# A nanobody interface with a DUF1805 domain-containing protein

The target was a DUF1805 domain-containing protein.

Target sequence: MIEMKPLMLDGHQVTAISVQLPKTSLLMVTTEKGYIMCGALDVGLLNERLASRGIIAGRALGVRTIDQLLEAPLESVTFAAEEMGIVPGMRGKDAILAML

Starting nanobody, numbered sequentially along the chain: QVQLQESGGGLVQAGGSLRLSCAASGSFSRILYMGWYRQAPGKQRELVAAITSNGNIYYANSVKGRFTISRDNAANTVYLQMNSLKPEDTAVYYCNVNVRLRSGKKANYWGQGTQVTVSS

Here is the predicted structure of the unmutated complex.
């Protein structure tokens, strides 16, 4: 099952995406500039082999719902996210708002 | 290639204040961000506050309104003014500095840690 729905954060509309897979769930909140995701995101790959793409992203570990993803501290972030002022330890919600 | 000098920790009673300071020196082309993390016994290290090169500031919810981060650009020094301290603020506080080296690569540096103890 795939769910994609609008989500309002501090008066701004962003997109929440949930994908139910065998034995796992993928969780993402995305904007036009970047996104946050559950632990399936390979931040290392984005920062190393794909660094030239300038992807603005972060991941949170141990989250099972979109609400948890928004409230959890980001475990790691891409270099491009750091250049926008998004740092490890920020709440997912605060990182999304910094992307707008 | 980068050295961090931390100071300002110690023991204080609840309601008191402390000011932490961290100066960065060495070979780098610019600082991307500076900040403070803390780690209490049995807990993971958590972000307390950060300030970026373009002046954006982030505070953890637990310290908003009580802590103020500031930066002296000429001295490459970050400060954390901690007011209205609570026993829950007891932790080792670590300065964290992220830089762009002259090579163009990013590098991340951590201070040695400064104990802050807030007694009730």
């Amino acid at each position: 099952m795939i769910e994609m729905k609008p989500l309002m954060l501090d008066g701004h509309q962003v997109t929440a995406i949930s994908v139910q897979l065998p034995k796992t769930s993928l969780l993402m909140v995305t904007t036009e500039k970047g996104y946050i995701m559950c632990g399936a995101l390979d931040v290392g790959l984005l920062n190393e082999r794909l660094a030239s793409r300038g992807i603005i992203a972060g991941r949170a570990l141990g989250v099972r719902t979109i609400d948890q993803l928004l409230e959890a501290p980001l475990e790691s972030v891409t270099f491009a996210a750091e250049e926008m002022g998004i740092v490890p330890g920020m709440r997912g919600k605060d990182a999304i708002l910094a992307m707008l | 290639q980068v050295q961090l000098q931390e100071s300002g920790g110690g023991l204080v009673q609840a309601g008191g204040s402390l000011r932490l300071s961290c100066a960065a020196s060495g070979s780098f082309s610019r600082i991307l961000y500076m900040g403070w993390y803390r780690q209490a016994p049995g807990k993971q290290r958590e972000l307390v506050a950060a300030i970026t090169s373009n002046g954006n500031i982030y505070y953890a919810n637990s310290v908003k309104g009580r802590f103020t981060i500031s930066r002296d650009n000429a001295a490459n020094t970050v400060y954390l003014q901690m007011n209205s301290l609570k026993p829950e603020d007891t932790a080792v506080y670590y300065c964290n500095v992220n830089v762009r080296l002259r090579s163009g690569k990013k590098a991340n540096y951590w201070g040695q840690g400064t104990q802050v103890t807030v007694s009730s």

All structures and effects described here were computed rather than measured, and real binding may differ.

## The CDR2 and CDR3 contacts

The first candidate combined N56D and Y58F in CDR2. Binder N56 had only grazed target M84, whereas Y58 lay against target M90 and D94 and hydrogen-bonded to D94 and the R91 backbone. For this variant, the interface was predicted to bind far worse. No reliable bound arrangement emerged. Phenylalanine lacks tyrosine's hydrogen-bonding hydroxyl, and aspartate adds negative charge near an acidic surface, so either change could have been responsible.

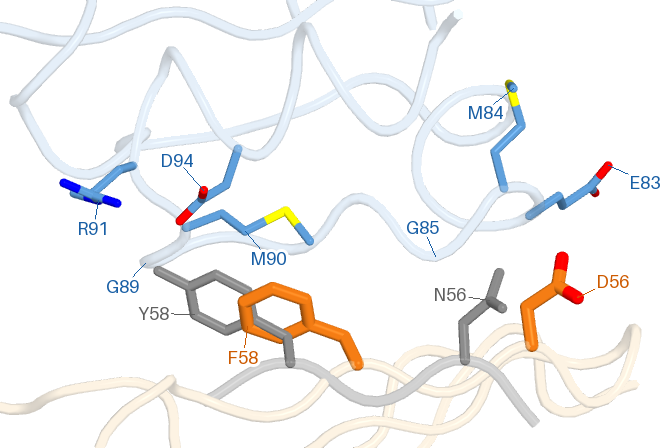
Y58F and N56D near target M84, M90, R91 and D94, with old side chains in gray, new ones in orange and target residues in blue. Throughout, dashed lines are the polar contacts of just the one model drawn; the text follows the consensus of the predictions, so the two can differ.

Y58F was next paired with R100K in CDR3, where the arginine formed a salt bridge with target E83. Once these changes were made, the predicted interaction was undermined. The placement was again uncertain. Since lysine kept the charge, suspicion fell on the missing hydroxyl, although Y58F was never tested alone.

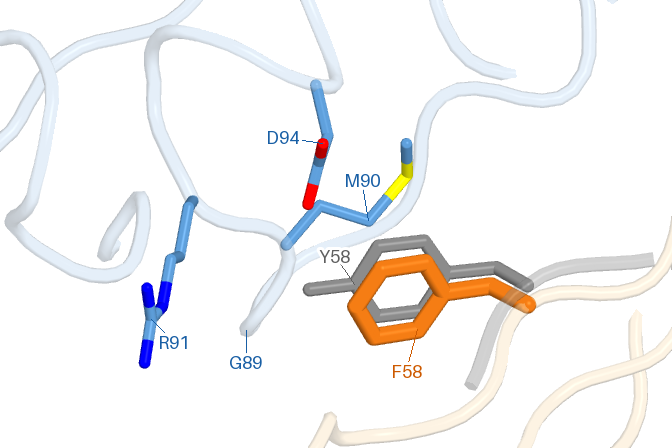
Y58F near target M90, R91 and D94.

K106R altered a CDR3 lysine that rested on target F79, hydrogen-bonded to its backbone and formed salt bridges with target E82 and E83. Incorporating it was expected to boost affinity, and this candidate became the parent sequence. Arginine kept the packing and both salt bridges, though the backbone bond and binder R100's bridge to E83 disappeared. Its broad, flat charged group may have better suited an aromatic ring flanked by carboxylates.

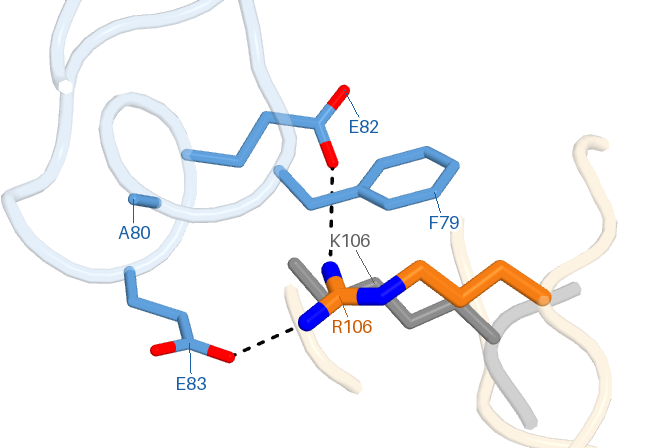
K106R beside target F79, E82 and E83.

N98H and R106I replaced that arginine along with a CDR3 asparagine that scarcely reached target E82. Next to the parent sequence, this variant was predicted to bind far worse. H98 hydrogen-bonded to E82 and, like binder Y33 and Y37, gained packing on target P88, while I106 retained only the F79 contact. The added contacts apparently did not compensate for a nonpolar side chain beside two glutamates.

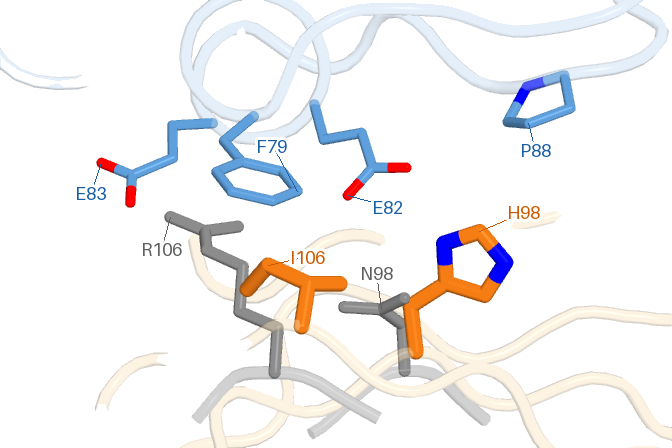
R106I and N98H near target F79, E82, E83 and P88.

N54R and N56F changed two CDR2 asparagines, the first brushing target E83 and the second now hydrogen-bonded to the target's M84 backbone. Their joint effect was to improve predicted binding, and both were carried into the parent sequence. R54 formed a salt bridge with E83, and F56 settled against target M84 and G85. Charge pairing and the fit of a flat ring over glycine could each have helped.

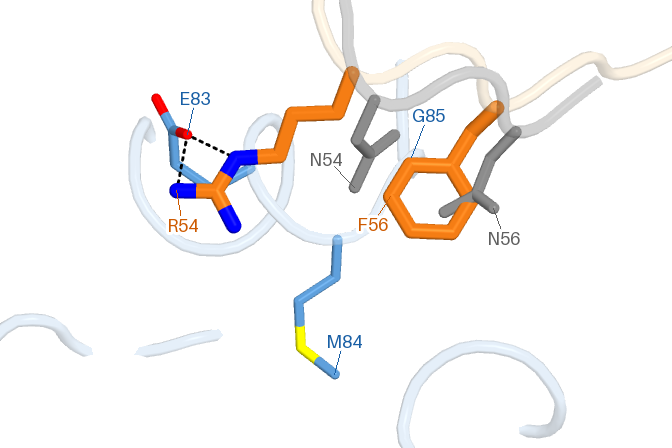
N56F and N54R beside target E83, M84 and G85.

## Around the target's helix and adjoining loop

Y33F and T52V each removed a hydroxyl, from a CDR1 tyrosine lying on target E82 and V87 and a CDR2 threonine touching target G85. The pair severely compromised predicted affinity. V52 still met G85, but F33 kept only V87, and the nanobody shifted. Binder F56 lost its packing and binder K64 approached the like-charged target R91, although binder R100 regained its bridge to E83. One or both hydroxyls may have helped set the orientation.

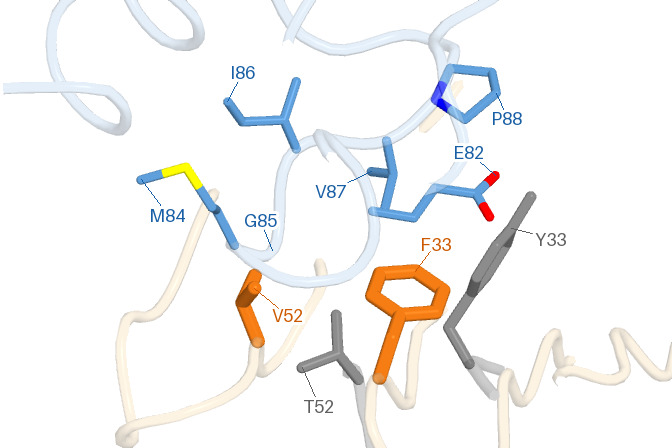
Y33F and T52V near target E82, G85 and V87.

R54G removed the side chain that paired with target E83. For this variant, the interface was predicted to bind worse. Glycine made no lasting contact. Because the change came alone, it showed that arginine was useful here, probably through its salt bridge, although added loop flexibility may also have mattered.

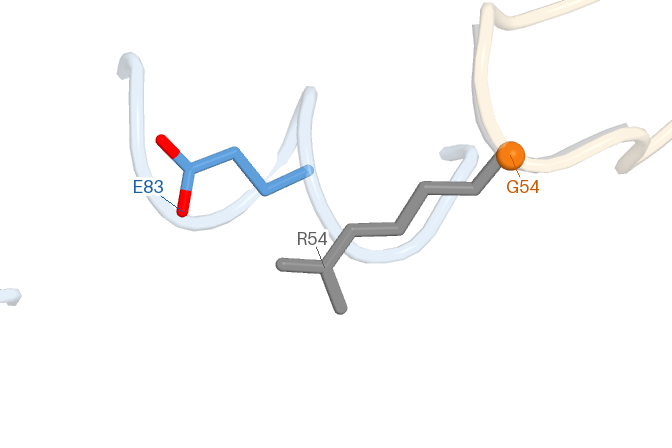
R54G beside target E83.

Y58H and R106G altered the tyrosine at target M90, R91 and D94 and the arginine at target F79, E82 and E83. Once both were made, the modelled interaction was undermined. H58 kept the packing without the hydrogen bonds, and G106 hardly reached F79. Binder R30 picked up E83 and binder Y33 reached target P88, but these gains seemingly fell short of the losses.

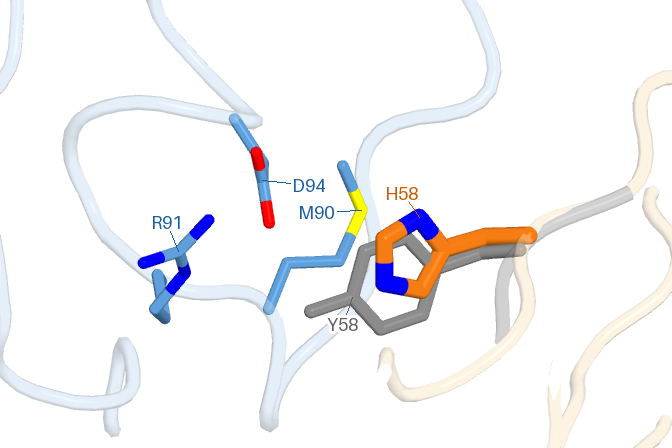
Y58H near target M90, R91 and D94.

Another candidate joined T52W, at the contact with target G85, to Y58M, at the contacts with target M90, R91 and D94. Incorporating them was expected to reduce affinity sharply. The complex could not be placed with confidence. Tryptophan may have been too bulky for a close approach to the target backbone, and methionine could not reproduce tyrosine's hydrogen bonds.

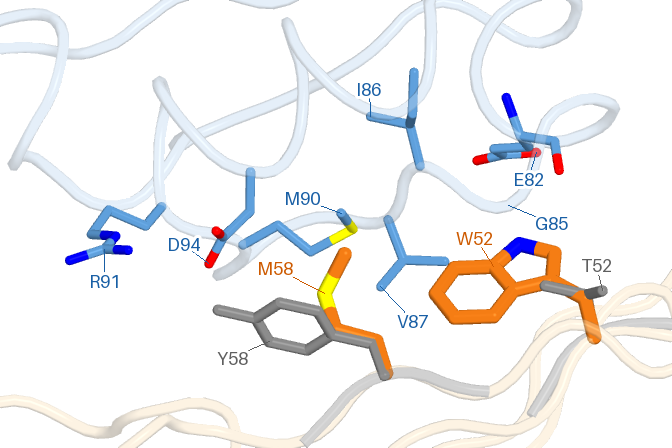
Y58M and T52W, laid onto the parent sequence's pose, near target G85, M90, R91 and D94.

Y33K and R106S replaced the ring covering target E82 and V87 and the arginine spanning target F79, E82 and E83. Next to the parent sequence, the variant was predicted to bind far worse. No dependable structure was obtained. Serine was probably too short to span its site, and lysine, though complementary to E82 in charge, offered V87 no flat surface.

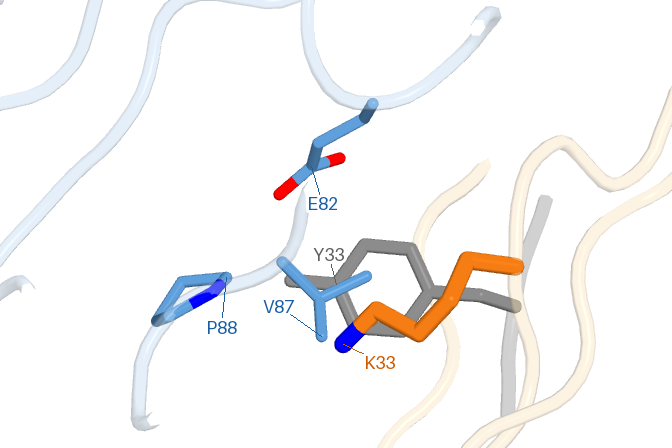
Y33K near target E82, V87 and P88.

Y33G and F56L removed two rings, one from target E82 and V87 and the other from target M84 and G85. Their effect was to reduce predicted binding greatly. The binding mode was left unresolved, but losing a whole side chain and exchanging a ring for a branched one plausibly stripped away too much packing.

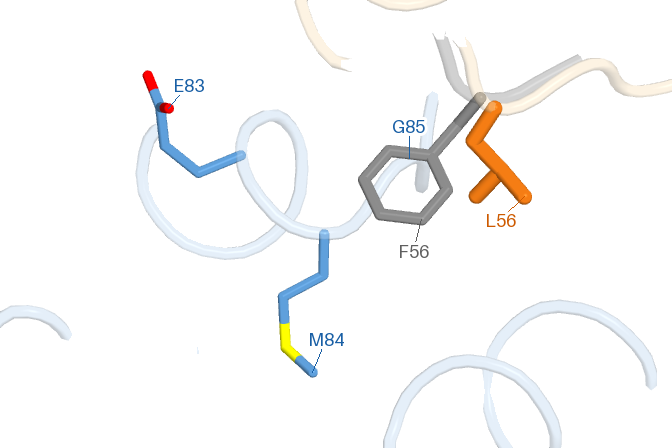
F56L, laid onto the parent sequence's pose, beside target M84 and G85.

## The surface from target F79 to G85

F56G and N98S changed the ring on target M84 and G85 and the asparagine at the edge of target E82. Together they compromised predicted affinity. S98 gained a hydrogen bond to E82, while G56 had no stable contact. The lost packing was the likelier cause.

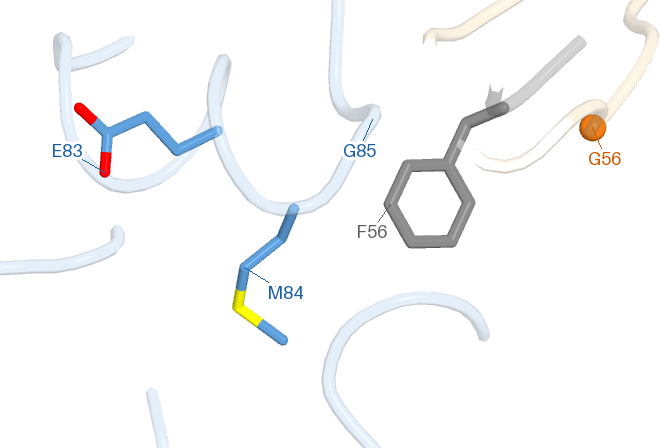
F56G beside target M84 and G85.

N98S, at the same marginal contact with target E82, was then combined with R106H at target F79, E82 and E83. For this variant, the interface was predicted to bind about as well as before, and the parent sequence was retained. H106 kept F79 but neither salt bridge. Meanwhile S98 bonded to E82, binder R30 paired with E83, and binder Y33 and A50 gained packing on target P88 and V87, respectively. The bridges from position 106 thus appeared replaceable in some settings.

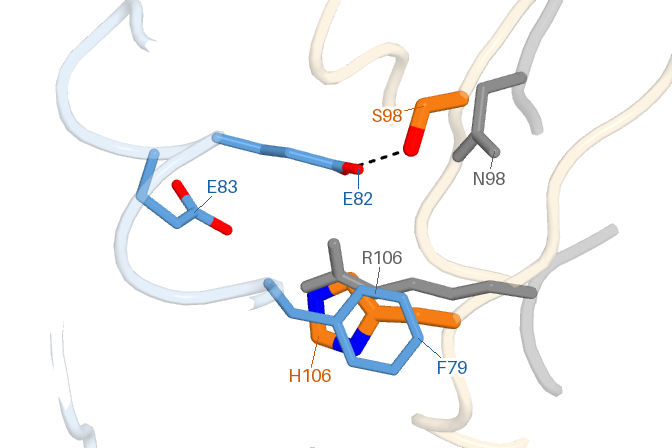
R106H and N98S near target F79, E82 and E83.

F56Y added a hydroxyl to the ring on target M84 and G85, and R106Q neutralized the residue at target F79, E82 and E83. Once both were made, the predicted interaction was badly undermined. Y56 preserved the packing, Q106 touched F79 and hydrogen-bonded to E82, and binder R30 bridged to E83. The lost charge may have contributed, but these contacts, resembling those of the histidine candidate, did not explain so large a drop.

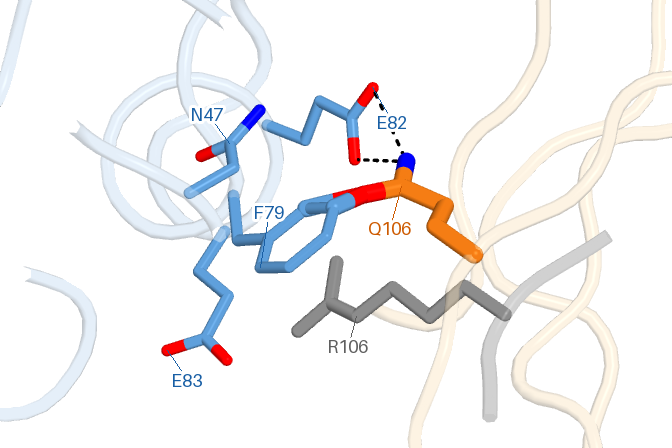
R106Q near target F79, E82 and E83.

Y33V and Y58R replaced two tyrosines, one on target E82 and V87 and the other on target M90, R91 and D94. Incorporating the pair was expected to reduce affinity greatly. No convincing complex formed in the prediction. Valine probably lacked reach, while arginine, although able in principle to pair with D94, would have brought positive charge near R91.

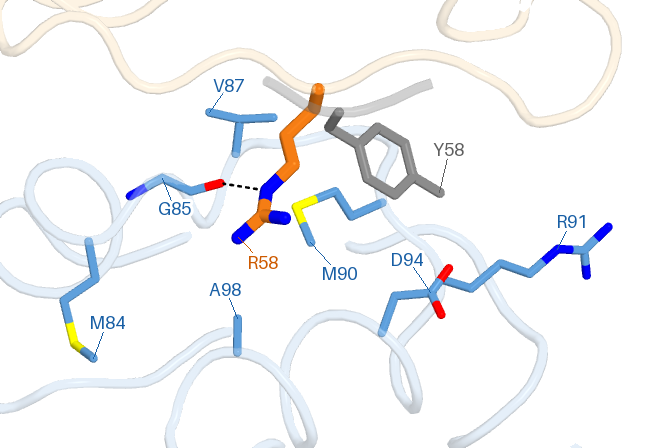
Y58R near target M90, R91 and D94.

Y33W enlarged the ring on target E82 and V87, and R106L replaced the arginine at target F79, E82 and E83. Next to the parent sequence, this variant was predicted to bind far worse. W33 touched only V87, L106 touched only F79, and binder F56 slipped off target M84. Both positions had kept their hydrophobic partners and lost their acidic ones, suggesting that nonpolar packing alone was insufficient.

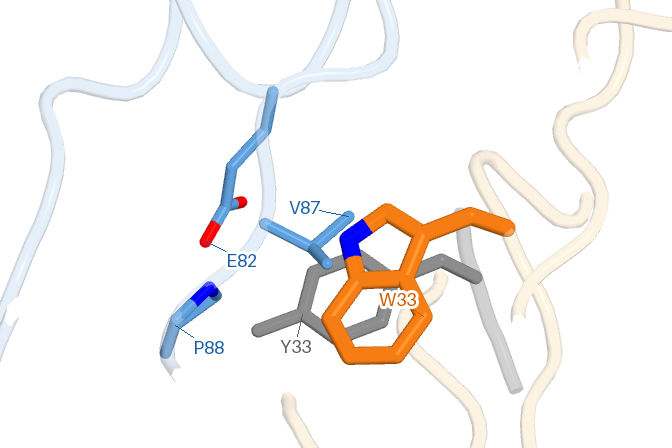
Y33W near target E82, V87 and P88.

## CDR1 and the neighbouring loops

S29F and L32K changed two CDR1 residues that had no persistent contact with the target. Their effect was to improve predicted binding greatly, and the candidate became the parent sequence. K32 formed a salt bridge with target E83, while F29 remained out of contact. Binder Y33 gained target P88, and binder T52 left target G85. The new charge pair was the most evident explanation, though F29 might have shaped the loop.

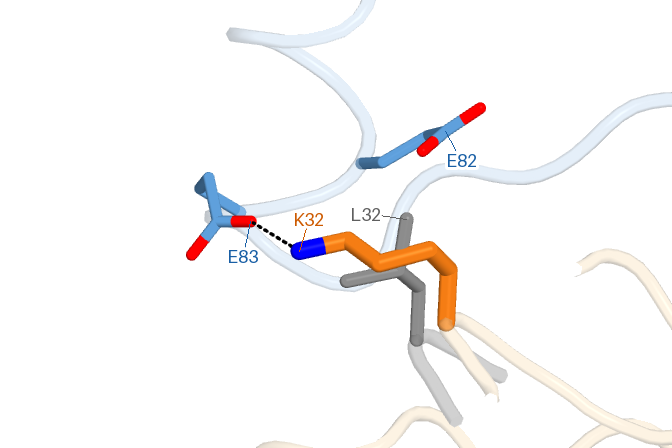
L32K beside target E82 and E83.

F56N restored the original asparagine opposite target M84 and G85, while R106G removed an arginine now engaging target F79 and E82. The combination severely compromised predicted affinity. N56 touched only G85, and G106 made no lasting contact. Binder K32 bridged to E82, R30 to target E83, and T52 returned to G85. Extra charge pairs apparently could not replace the packing on F79 and M84.

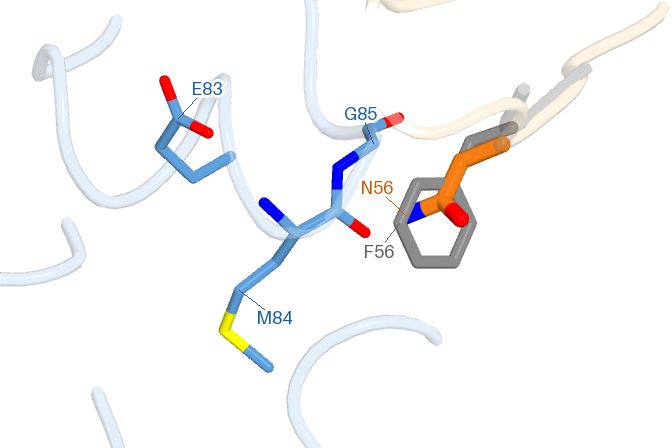
F56N beside target M84 and G85.

Y33R and F56Y altered the tyrosine on target E82, V87 and P88 and the phenylalanine on target M84 and G85. For this variant, the interface was predicted to bind essentially no differently, so neither change was kept. R33 bridged to E82 while covering V87 and P88, and Y56 preserved its packing. Binder A50 gained V87, and binder L47 lost target M90. Arginine's long, flat-ended side chain seemingly filled both of tyrosine's roles. The tolerance of Y56 here also pointed to R106Q in the earlier pairing, although the backgrounds differed.

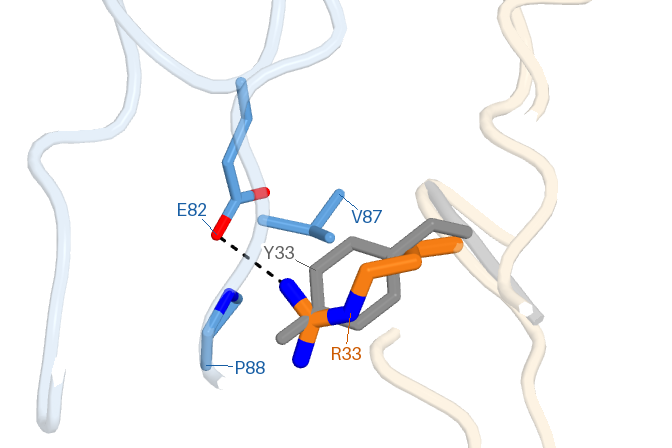
Y33R near target E82, V87 and P88.

## The interface as a whole

The best design carried S29F, L32K, N54R, N56F and K106R. Its interface was modelled with confidence, and it was predicted to bind far better than the starting nanobody.

Final sequence: QVQLQESGGGLVQAGGSLRLSCAASGSFFRIKYMGWYRQAPGKQRELVAAITSRGFIYYANSVKGRFTISRDNAANTVYLQMNSLKPEDTAVYYCNVNVRLRSGKRANYWGQGTQVTVSS

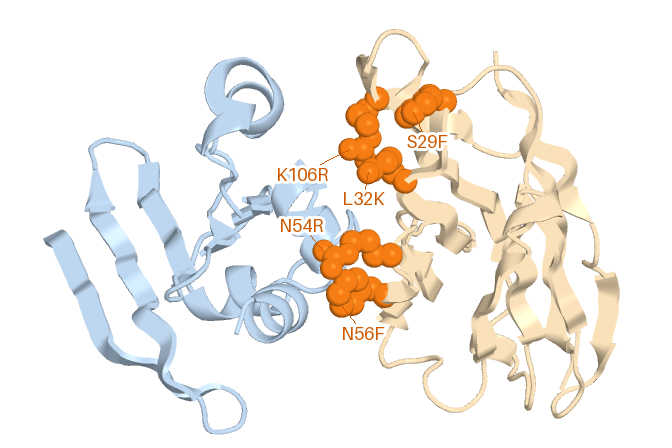
The final complex, with the target in pale blue, the binder in pale orange and side chains differing from the start as orange spheres.

The predictions favored positive charge facing the target's acidic helix, with binder K32 and R54 at E83 and binder R106 at E82. Position 106 also needed to cover target F79. Arginine surpassed lysine there, and histidine was tolerated alongside N98S.

Along the adjoining target surface, they favored an aromatic ring at binder position 56 over M84 and G85, and a side chain at 33 that reached both E82 and the V87–P88 patch, as tyrosine and arginine did. Binder Y58 supplied packing on M90 and D94 and hydrogen bonds to D94 and the R91 backbone, and every candidate replacing it fared worse. In the binder framework, Y37 bonded to the P88 backbone and L47 lay against G89 and M90.

The changes to avoid, with the caveat that most were tested in pairs, were small or purely aliphatic residues at 33, 56 and 106, glycine at 54, replacement of T52, and loss of the Y58 hydroxyl. Overall, the predictions favored adding charge pairs with the target's glutamates while preserving the packing around them.